The target is Sat.

Target sequence: MQTLKGKRIFLRALEPEDLDWLFEIENSQELWEVSETQTPFSKYVLYQYLENAHKDIYEAKQLRLVISTYSKENVGCVDLFDFNAKNKRAGVGILILKPFQNQGIGSEVLQLLQEYTRHYLQLHQIYAHINESNIASTRLFEKAGFTACGILKDWISIGNQFKDVIIYQKIL

Starting minibinder sequence: GLRRRVREVRERLTEAERKADQWERAARDPEYAKTLPRPEGHSPALMASNHRFMAHVHSEALERAEADLAASGDDDD

Here is the predicted structure of the unmutated complex.
Amino acid sequence: MQTLKGKRIFLRALEPEDLDWLFEIENSQELWEVSETQTPFSKYVLYQYLENAHKDIYEAKQLRLVISTYSKENVGCVDLFDFNAKNKRAGVGILILKPFQNQGIGSEVLQLLQEYTRHYLQLHQIYAHINESNIASTRLFEKAGFTACGILKDWISIGNQFKDVIIYQKIL
Amino acid sequence: GLRRRVREVRERLTEAERKADQWERAARDPEYAKTLPRPEGHSPALMASNHRFMAHVHSEALERAEADLAASGDDDD
């Protein structure tokens, strides 16, 4: 495979006109549950995109892509972050909008990212931060061969509660 | 709009090709390579390969953006 094209979806660059759509996602109550598990795609991700849109992954230490269907629907986003070429690792984050969840799209995206990171970046490992209550994400990453390797206690504040984040890691 | 998207994707393609060429040259010329900032742990050849891969990704995105523009008949940014 020489591109970021899957069977049902492809990954494309995040463009300025996508920012209104992403900001709308951040403010949508319907998507509130999903945003808990997609920390890399919160307001922090949007601000970092604006500051780093002209840089490649070696300068920005991150790479942002939109998940799109071939019929031009925005499915969600994916991010490589905390890219460290010396230590051959990066973090990954995936946000899939609720209408597109549970259709195997997340598995397809992770497959594309693992191939890219292994072959073209020669990373030794990738990792993800997953909210403990997000069972769908934990199952997705476990199915893709990630293993839980740590817990960040009380990492996310939700309402009057704190939630743990589970660190998942895959040695490529 | 669609015209802006085509322009921005084309710029990303051009920049990725420029960087791929730059690192391909660096892979063959150690003195030139010394003049380039590079991340520890990645060889010039690996960086060239990644930038060339990203150029292919942008080339496919450009084809889709151009097809969308042609299909729309809409020319505003």
């Amino acid at each position: 495979m020489q591109t970021l094209k899957g069977k049902r979806i492809f990954l494309r660059a995040l463009e300025p006109e996508d920012l209104d759509w992403l900001f709308e996602i951040e403010n949508s109550q319907e998507l509130w549950e999903v945003s808990e598990t997609q920390t890399p795609f919160s307001k922090y991700v949007l601000y970092q995109y604006l500051e780093n849109a002209h840089k490649d992954i070696y300068e920005a230490k991150q790479l942002r892509l939109v998940i799109s269907t071939y019929s031009k629907e925005n499915v969600g986003c994916v991010d490589l972050f905390d890219f460290n070429a010396k230590n051959k690792r990066a973090g990954v984050g995936i946000l899939i909008l609720k209408p597109f969840q549970n259709q195997g799209i997340g598995s397809e995206v992770l497959q594309l990212l693992q191939e890219y990171t292994r072959h073209y970046l020669q990373l030794h490992q990738i990792y993800a931060h997953i909210n403990e209550s997000n069972i769908a994400s934990t199952r997705l990453f476990e199915k893709a061969g990630f293993t839980a390797c740590g817990i960040l206690k009380d990492w996310i504040s939700i309402g009057n509660q704190f939630k743990d984040v589970i660190i998942y890691q895959k040695i490529l | 709009g669609l015209r802006r998207r085509v322009r921005e994707v084309r710029e990303r393609l051009t920049e990725a090709e420029r960087k791929a060429d730059q690192w391909e040259r660096a892979a063959r010329d150690p003195e030139y390579a010394k003049t380039l900032p590079r991340p520890e742990g990645h060889s010039p050849a690996l960086m060239a390969s990644n930038h060339r891969f990203m150029a292919h990704v942008h080339s496919e995105a450009l084809e889709r953006a151009e097809a969308d523009l042609a299909a729309s008949g809409d020319d505003d940014d």

All structures and binding outcomes here are computed, not measured in the lab.

## Step 1: S49L

Does the binder lose or gain affinity with S49L?

Prediction: It gains affinity. On binder helix 3, serine only grazes the target's Y120, whereas leucine rests against it, probably burying more of the aromatic ring. This variant becomes the working design.

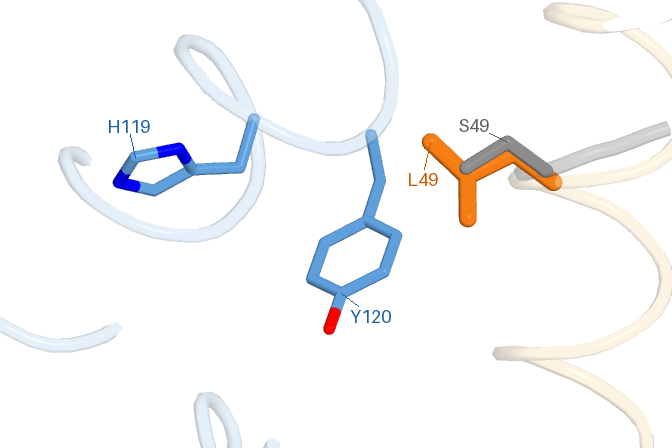
S49L beside target H119 and Y120, with the old side chain gray, the new one orange and target residues blue. These views use one predicted model apiece and draw its polar contacts as dashes; the text goes by what most predictions agree on, which may be fewer bonds.

## Step 2: L46Y

How does predicted affinity change with L46Y?

Prediction: It falls sharply. Binder L46, on helix 3, lies against target Q122. With tyrosine the binder cannot be placed reliably, perhaps because the ring is too bulky. Leucine stays.

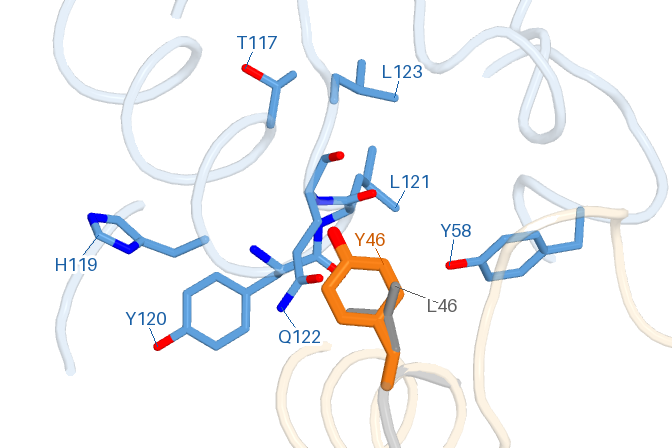
L46Y overlaid on the earlier design's pose, near target Y58, L121 and Q122.

## Step 3: E8W, L46V and N50F

Should a variant with E8W, L46V and N50F bind worse than the working design?

Prediction: Yes, worse. On helix 1, W8 reaches target L14 and E15 as well as P16. On helix 3, V46 still meets target Q122, while F50 adds target D56 and I57 but gives up asparagine's hydrogen bond to Y116. Binder K19 also loses its salt bridge to target E59. The polar losses may outweigh the added packing, but no single substitution can be blamed. None is kept.

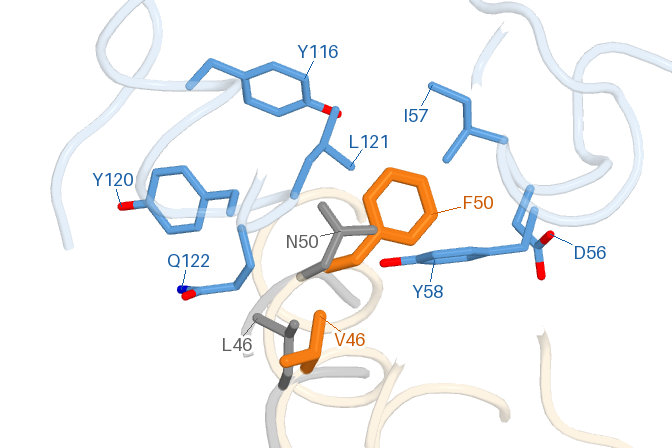
N50F and L46V among target D56, I57, Y58, Y116 and Q122.

## Step 4: L49F

Does L49F impair binding?

Prediction: Yes, severely. Leucine fits against target Y120, but phenylalanine leaves the complex without a dependable arrangement. Taken with serine, this suggests that the position rewards a hydrophobic side chain of limited size. L49 remains.

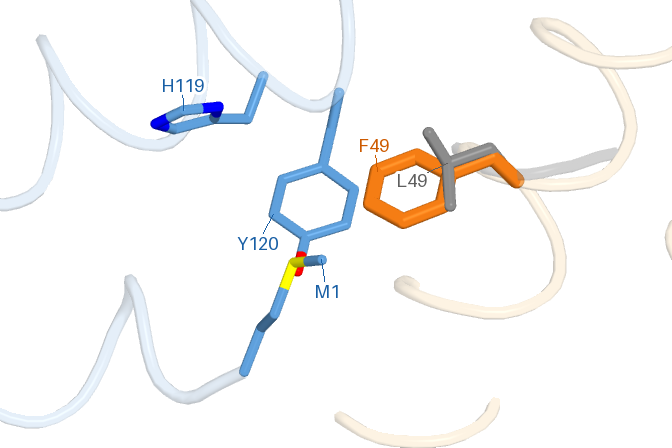
L49F superimposed on the earlier design's pose, with target M1, H119 and Y120.

## Step 5: H42V

Is affinity lost or gained with H42V?

Prediction: It is gained, by a large margin. In the binder's loop, histidine touches target Y58 and A85, while valine touches only Y58. A compact nonpolar group may suit that ring better, though the contacts alone do not explain the gain. V42 joins the working design.

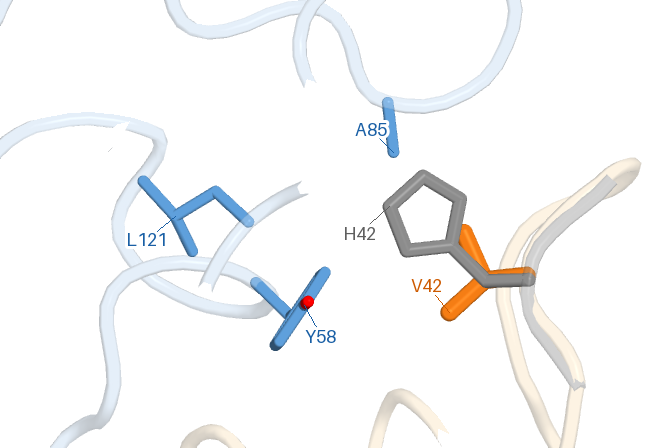
H42V with target Y58, A85 and L121.

## Step 6: E40P, L46E and F53E

What do E40P, L46E and F53E together do to predicted affinity?

Prediction: It drops steeply. In the working design, loop residue E40 forms a salt bridge with target K86. On helix 3, L46 meets target L121 and Q122, and F53 nestles among target M1 to L4, Y116 and Y120. The variant has no trustworthy placement and is dropped. Removing the bridge or putting charge at either hydrophobic position could be responsible.

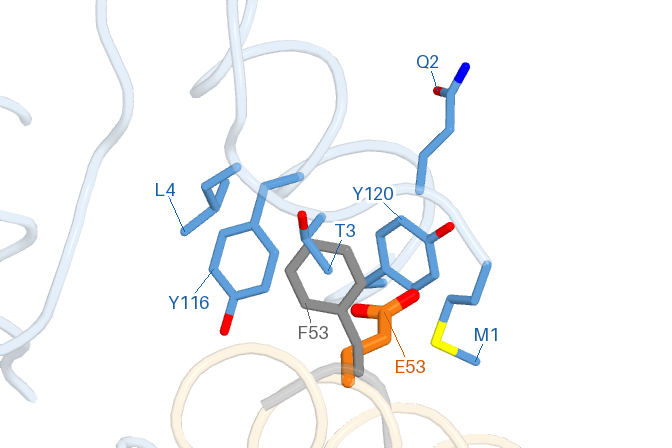
F53E overlaid on the earlier design's pose, near target M1 to L4, Y116 and Y120.

## Step 7: E40W

Should E40W bind worse than the working design?

Prediction: Yes, far worse. Tryptophan cannot replace glutamate's charge pairing with target K86, and the bound arrangement becomes uncertain. The salt bridge probably matters, although added bulk could also hurt. E40 stays.

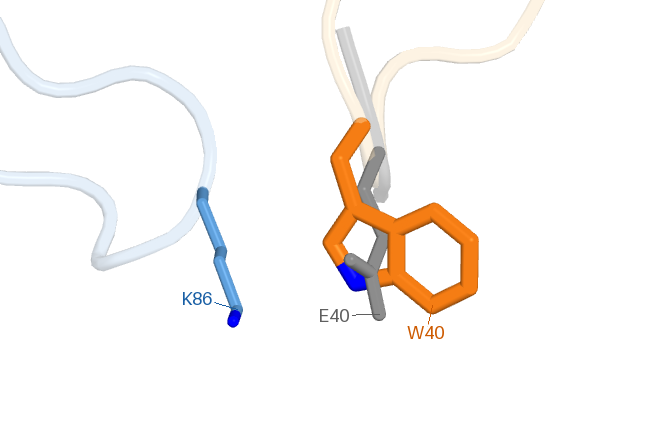
E40W beside target K86.

## Step 8: R12Q, N50E and F53K

Do R12Q, N50E and F53K impair binding?

Prediction: Yes, greatly. Before the change, binder R12 on helix 1 hydrogen-bonds to the backbone of target L14, while binder N50 and F53 both engage target Y116. Afterward, no convincing complex emerges. New charges may be costly on this aromatic patch, but the three effects cannot be separated. All are set aside.

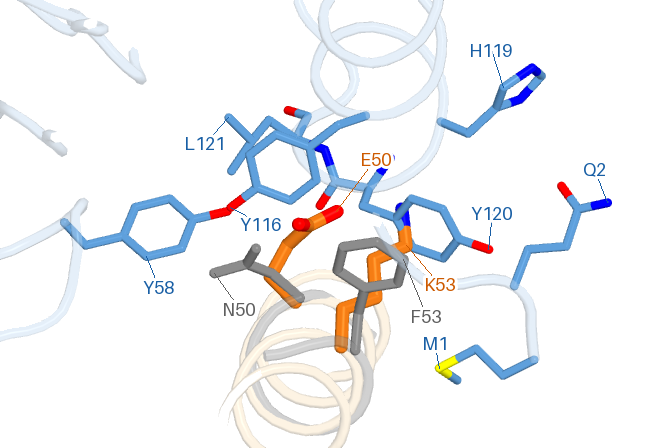
F53K and N50E superimposed on the earlier design's pose, near target Y58, Y116, Y120 and L121.

## Step 9: E15M

Does the binder lose or gain affinity with E15M?

Prediction: Neither, to any clear degree. At this helix 1 position, glutamate and methionine both just brush target H54, so their chemistry seems to matter little. The working design is unchanged.

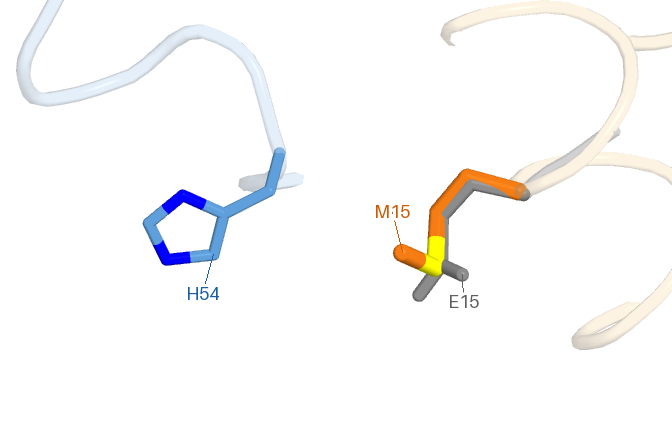
Binder E15M near target H54.

## Step 10: H58L

How does predicted affinity respond to H58L?

Prediction: It falls. Both side chains, on helix 3, only skim target A13. Elsewhere, binder E8, V9 and V57 lose contact with target P16, E15 and L4, respectively. Histidine may therefore help position the binder's helices, and it is retained.

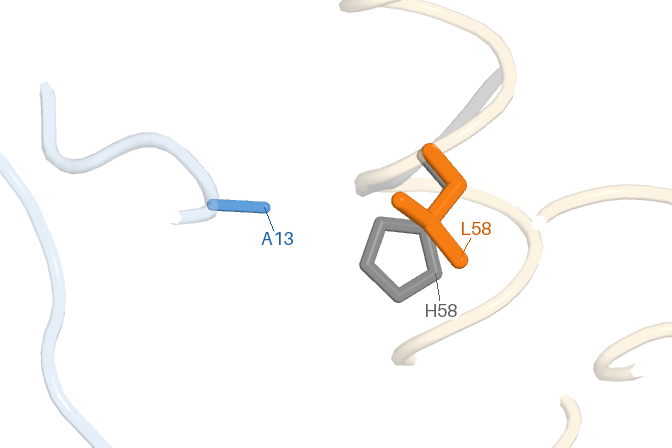
Binder H58L near target A13.

## Step 11: V9L, P39D and R64W

Should we expect weaker binding from V9L, P39D and R64W?

Prediction: Yes, weaker than the working design. On helix 1, L9 loses most of valine's contact with target E15. In the loop, D39 trades proline's packing against target Y58 for a salt bridge to K61. On helix 3, W64 leaves target F10 for Y70 and K72. Any of these could contribute, and none carries forward.

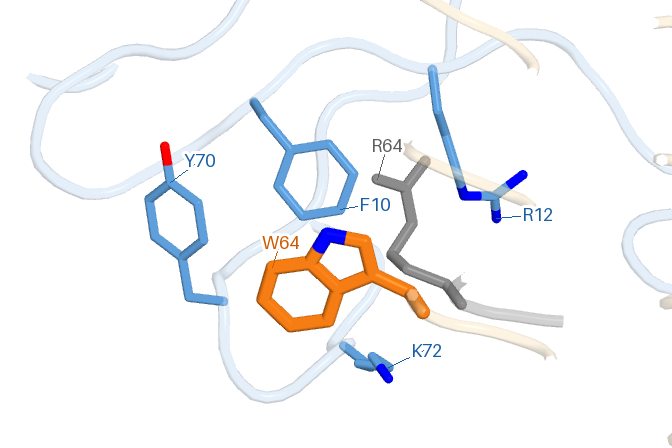
R64W among target F10, R12, Y70 and K72.

## Step 12: R64F

Does R64F on its own impair binding?

Prediction: Yes, badly. Phenylalanine keeps arginine's contact with target F10 and adds Y70 and K72. However, binder R5 and K19 lose salt bridges to target E15 and E59, and binder E8 approaches the like-charged target E17. Binder R12 does gain a bridge to target E15, but the overall rearrangement appears unfavorable. R64 stays.

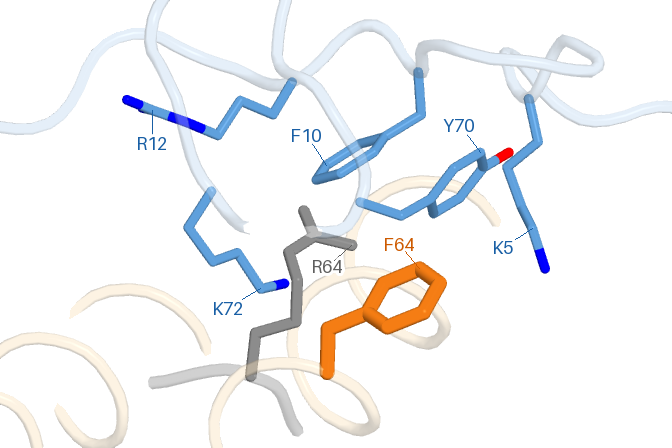
R64F with target K5, F10, Y70 and K72.

## Step 13: E11V

Does E11V cost affinity or add to it?

Prediction: Neither; affinity is about the same. On helix 1, neither glutamate nor valine makes a lasting contact with the target, which probably explains the indifference. The working design keeps E11.

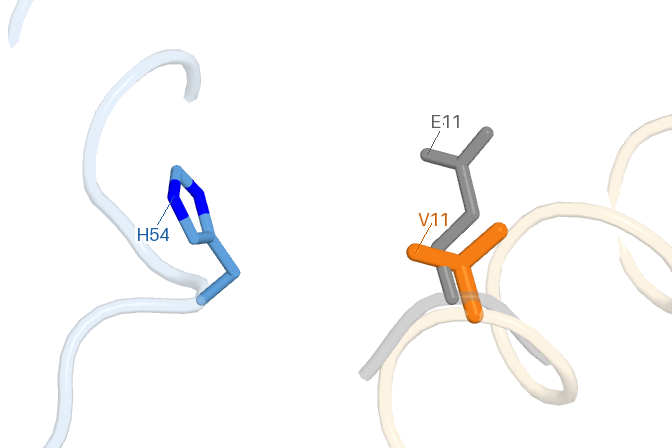
E11V shown with target H54.

## Step 14: N50S

What happens to predicted affinity with N50S?

Prediction: It declines. Asparagine sits against target Y58 and L121 and hydrogen-bonds to Y116, whereas the shorter serine keeps only Y58. Phenylalanine also lacked that bond in step 3, suggesting that both reach and polarity count here. N50 is retained.

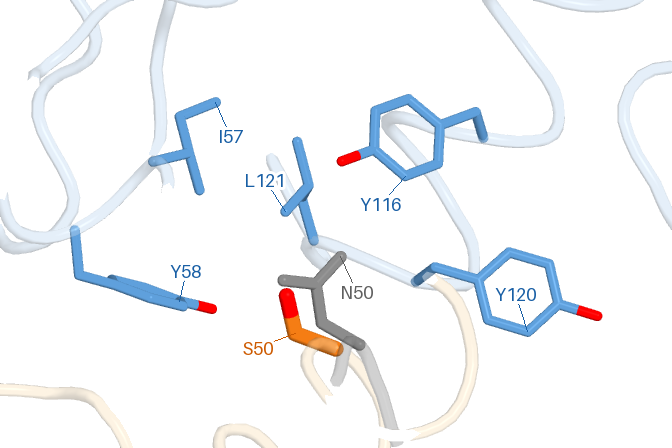
N50S among target Y58, Y116 and L121.

## Step 15: K19H, F53M and R64V

Should the variant with K19H, F53M and R64V bind less well than the working design?

Prediction: Yes, much less well. On helix 1, H19 loses lysine's salt bridges to target D56 and E59. M53 preserves much of phenylalanine's packing but misses target M1 and Q2, and V64 touches target K72 instead of F10. The share of each loss is unknown, and the set is discarded.

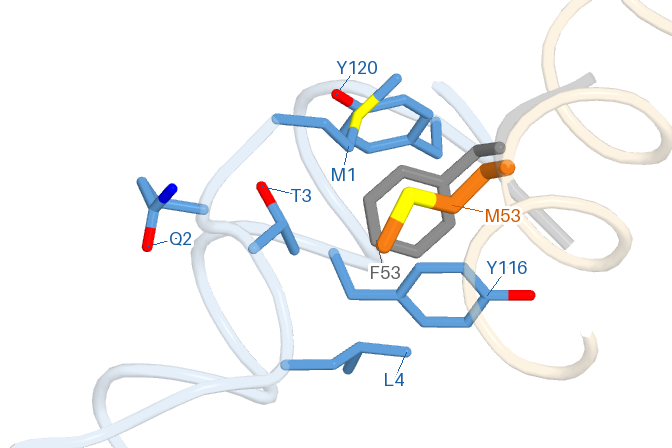
F53M beside target M1 to L4, Y116 and Y120.

## Step 16: E8F, R12K and E15D

Do the binder substitutions E8F, R12K and E15D impair binding?

Prediction: No, they improve it. All lie on helix 1. F8 keeps the contact with target P16 and adds target E15. K12 hydrogen-bonds to the target backbone at A53 instead of L14, and D15 still only grazes target H54. Replacing an acid with a ring beside an acidic stretch of the target may help, but no substitution is tested alone. All three are kept.

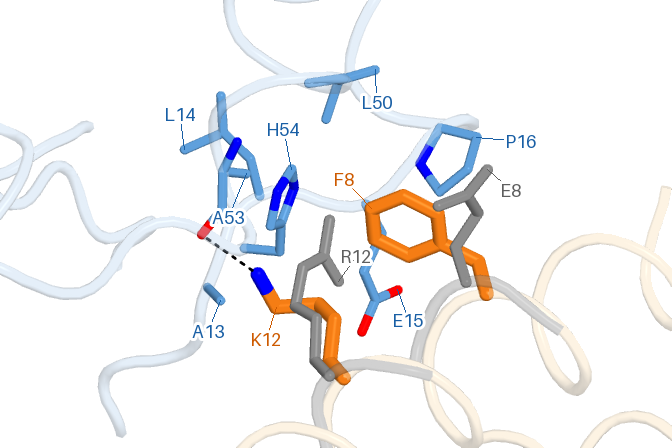
E8F and R12K with target L14, E15, P16 and A53.

## What Sat wants from a binder

The best design overall carries E8F, R12K, E15D, H42V and S49L, and is predicted to bind far better than the start.

Final sequence: GLRRRVRFVREKLTDAERKADQWERAARDPEYAKTLPRPEGVSPALMALNHRFMAHVHSEALERAEADLAASGDDDD

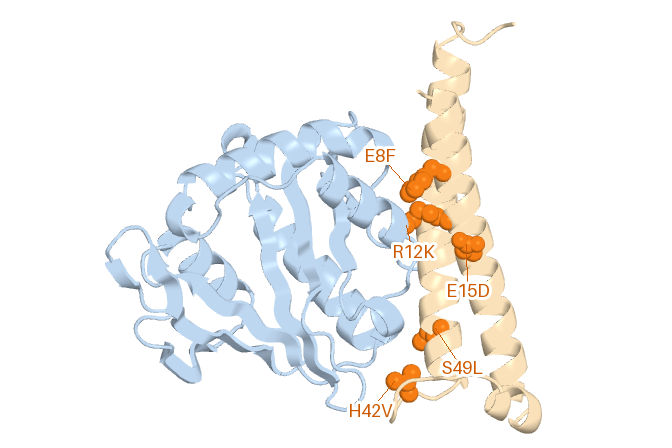
The final complex, with the target pale blue, the binder pale orange and side chains that differ from the start as orange spheres.

The predictions favor a largely hydrophobic center on binder helix 3: phenylalanine at 53 against the target's N-terminus, Y116 and Y120, leucines at 46 and 49, and asparagine at 50 to hydrogen-bond with target Y116. In the binder's loop, they prefer a compact valine at 42 against target Y58.

Around that center, they favor complementary charges, with binder E40 facing target K86 and binder K19 facing target D56 and E59. Binder R64 and H58 are worth keeping, while F8, K12 and D15 are supported only as a group.

The predictions argue against aromatic rings at binder positions 46, 49 and 64, tryptophan at 40 and a shorter side chain at 50. Charges at 46, 50 and 53 also look unfavorable, though that evidence comes only from combined substitutions.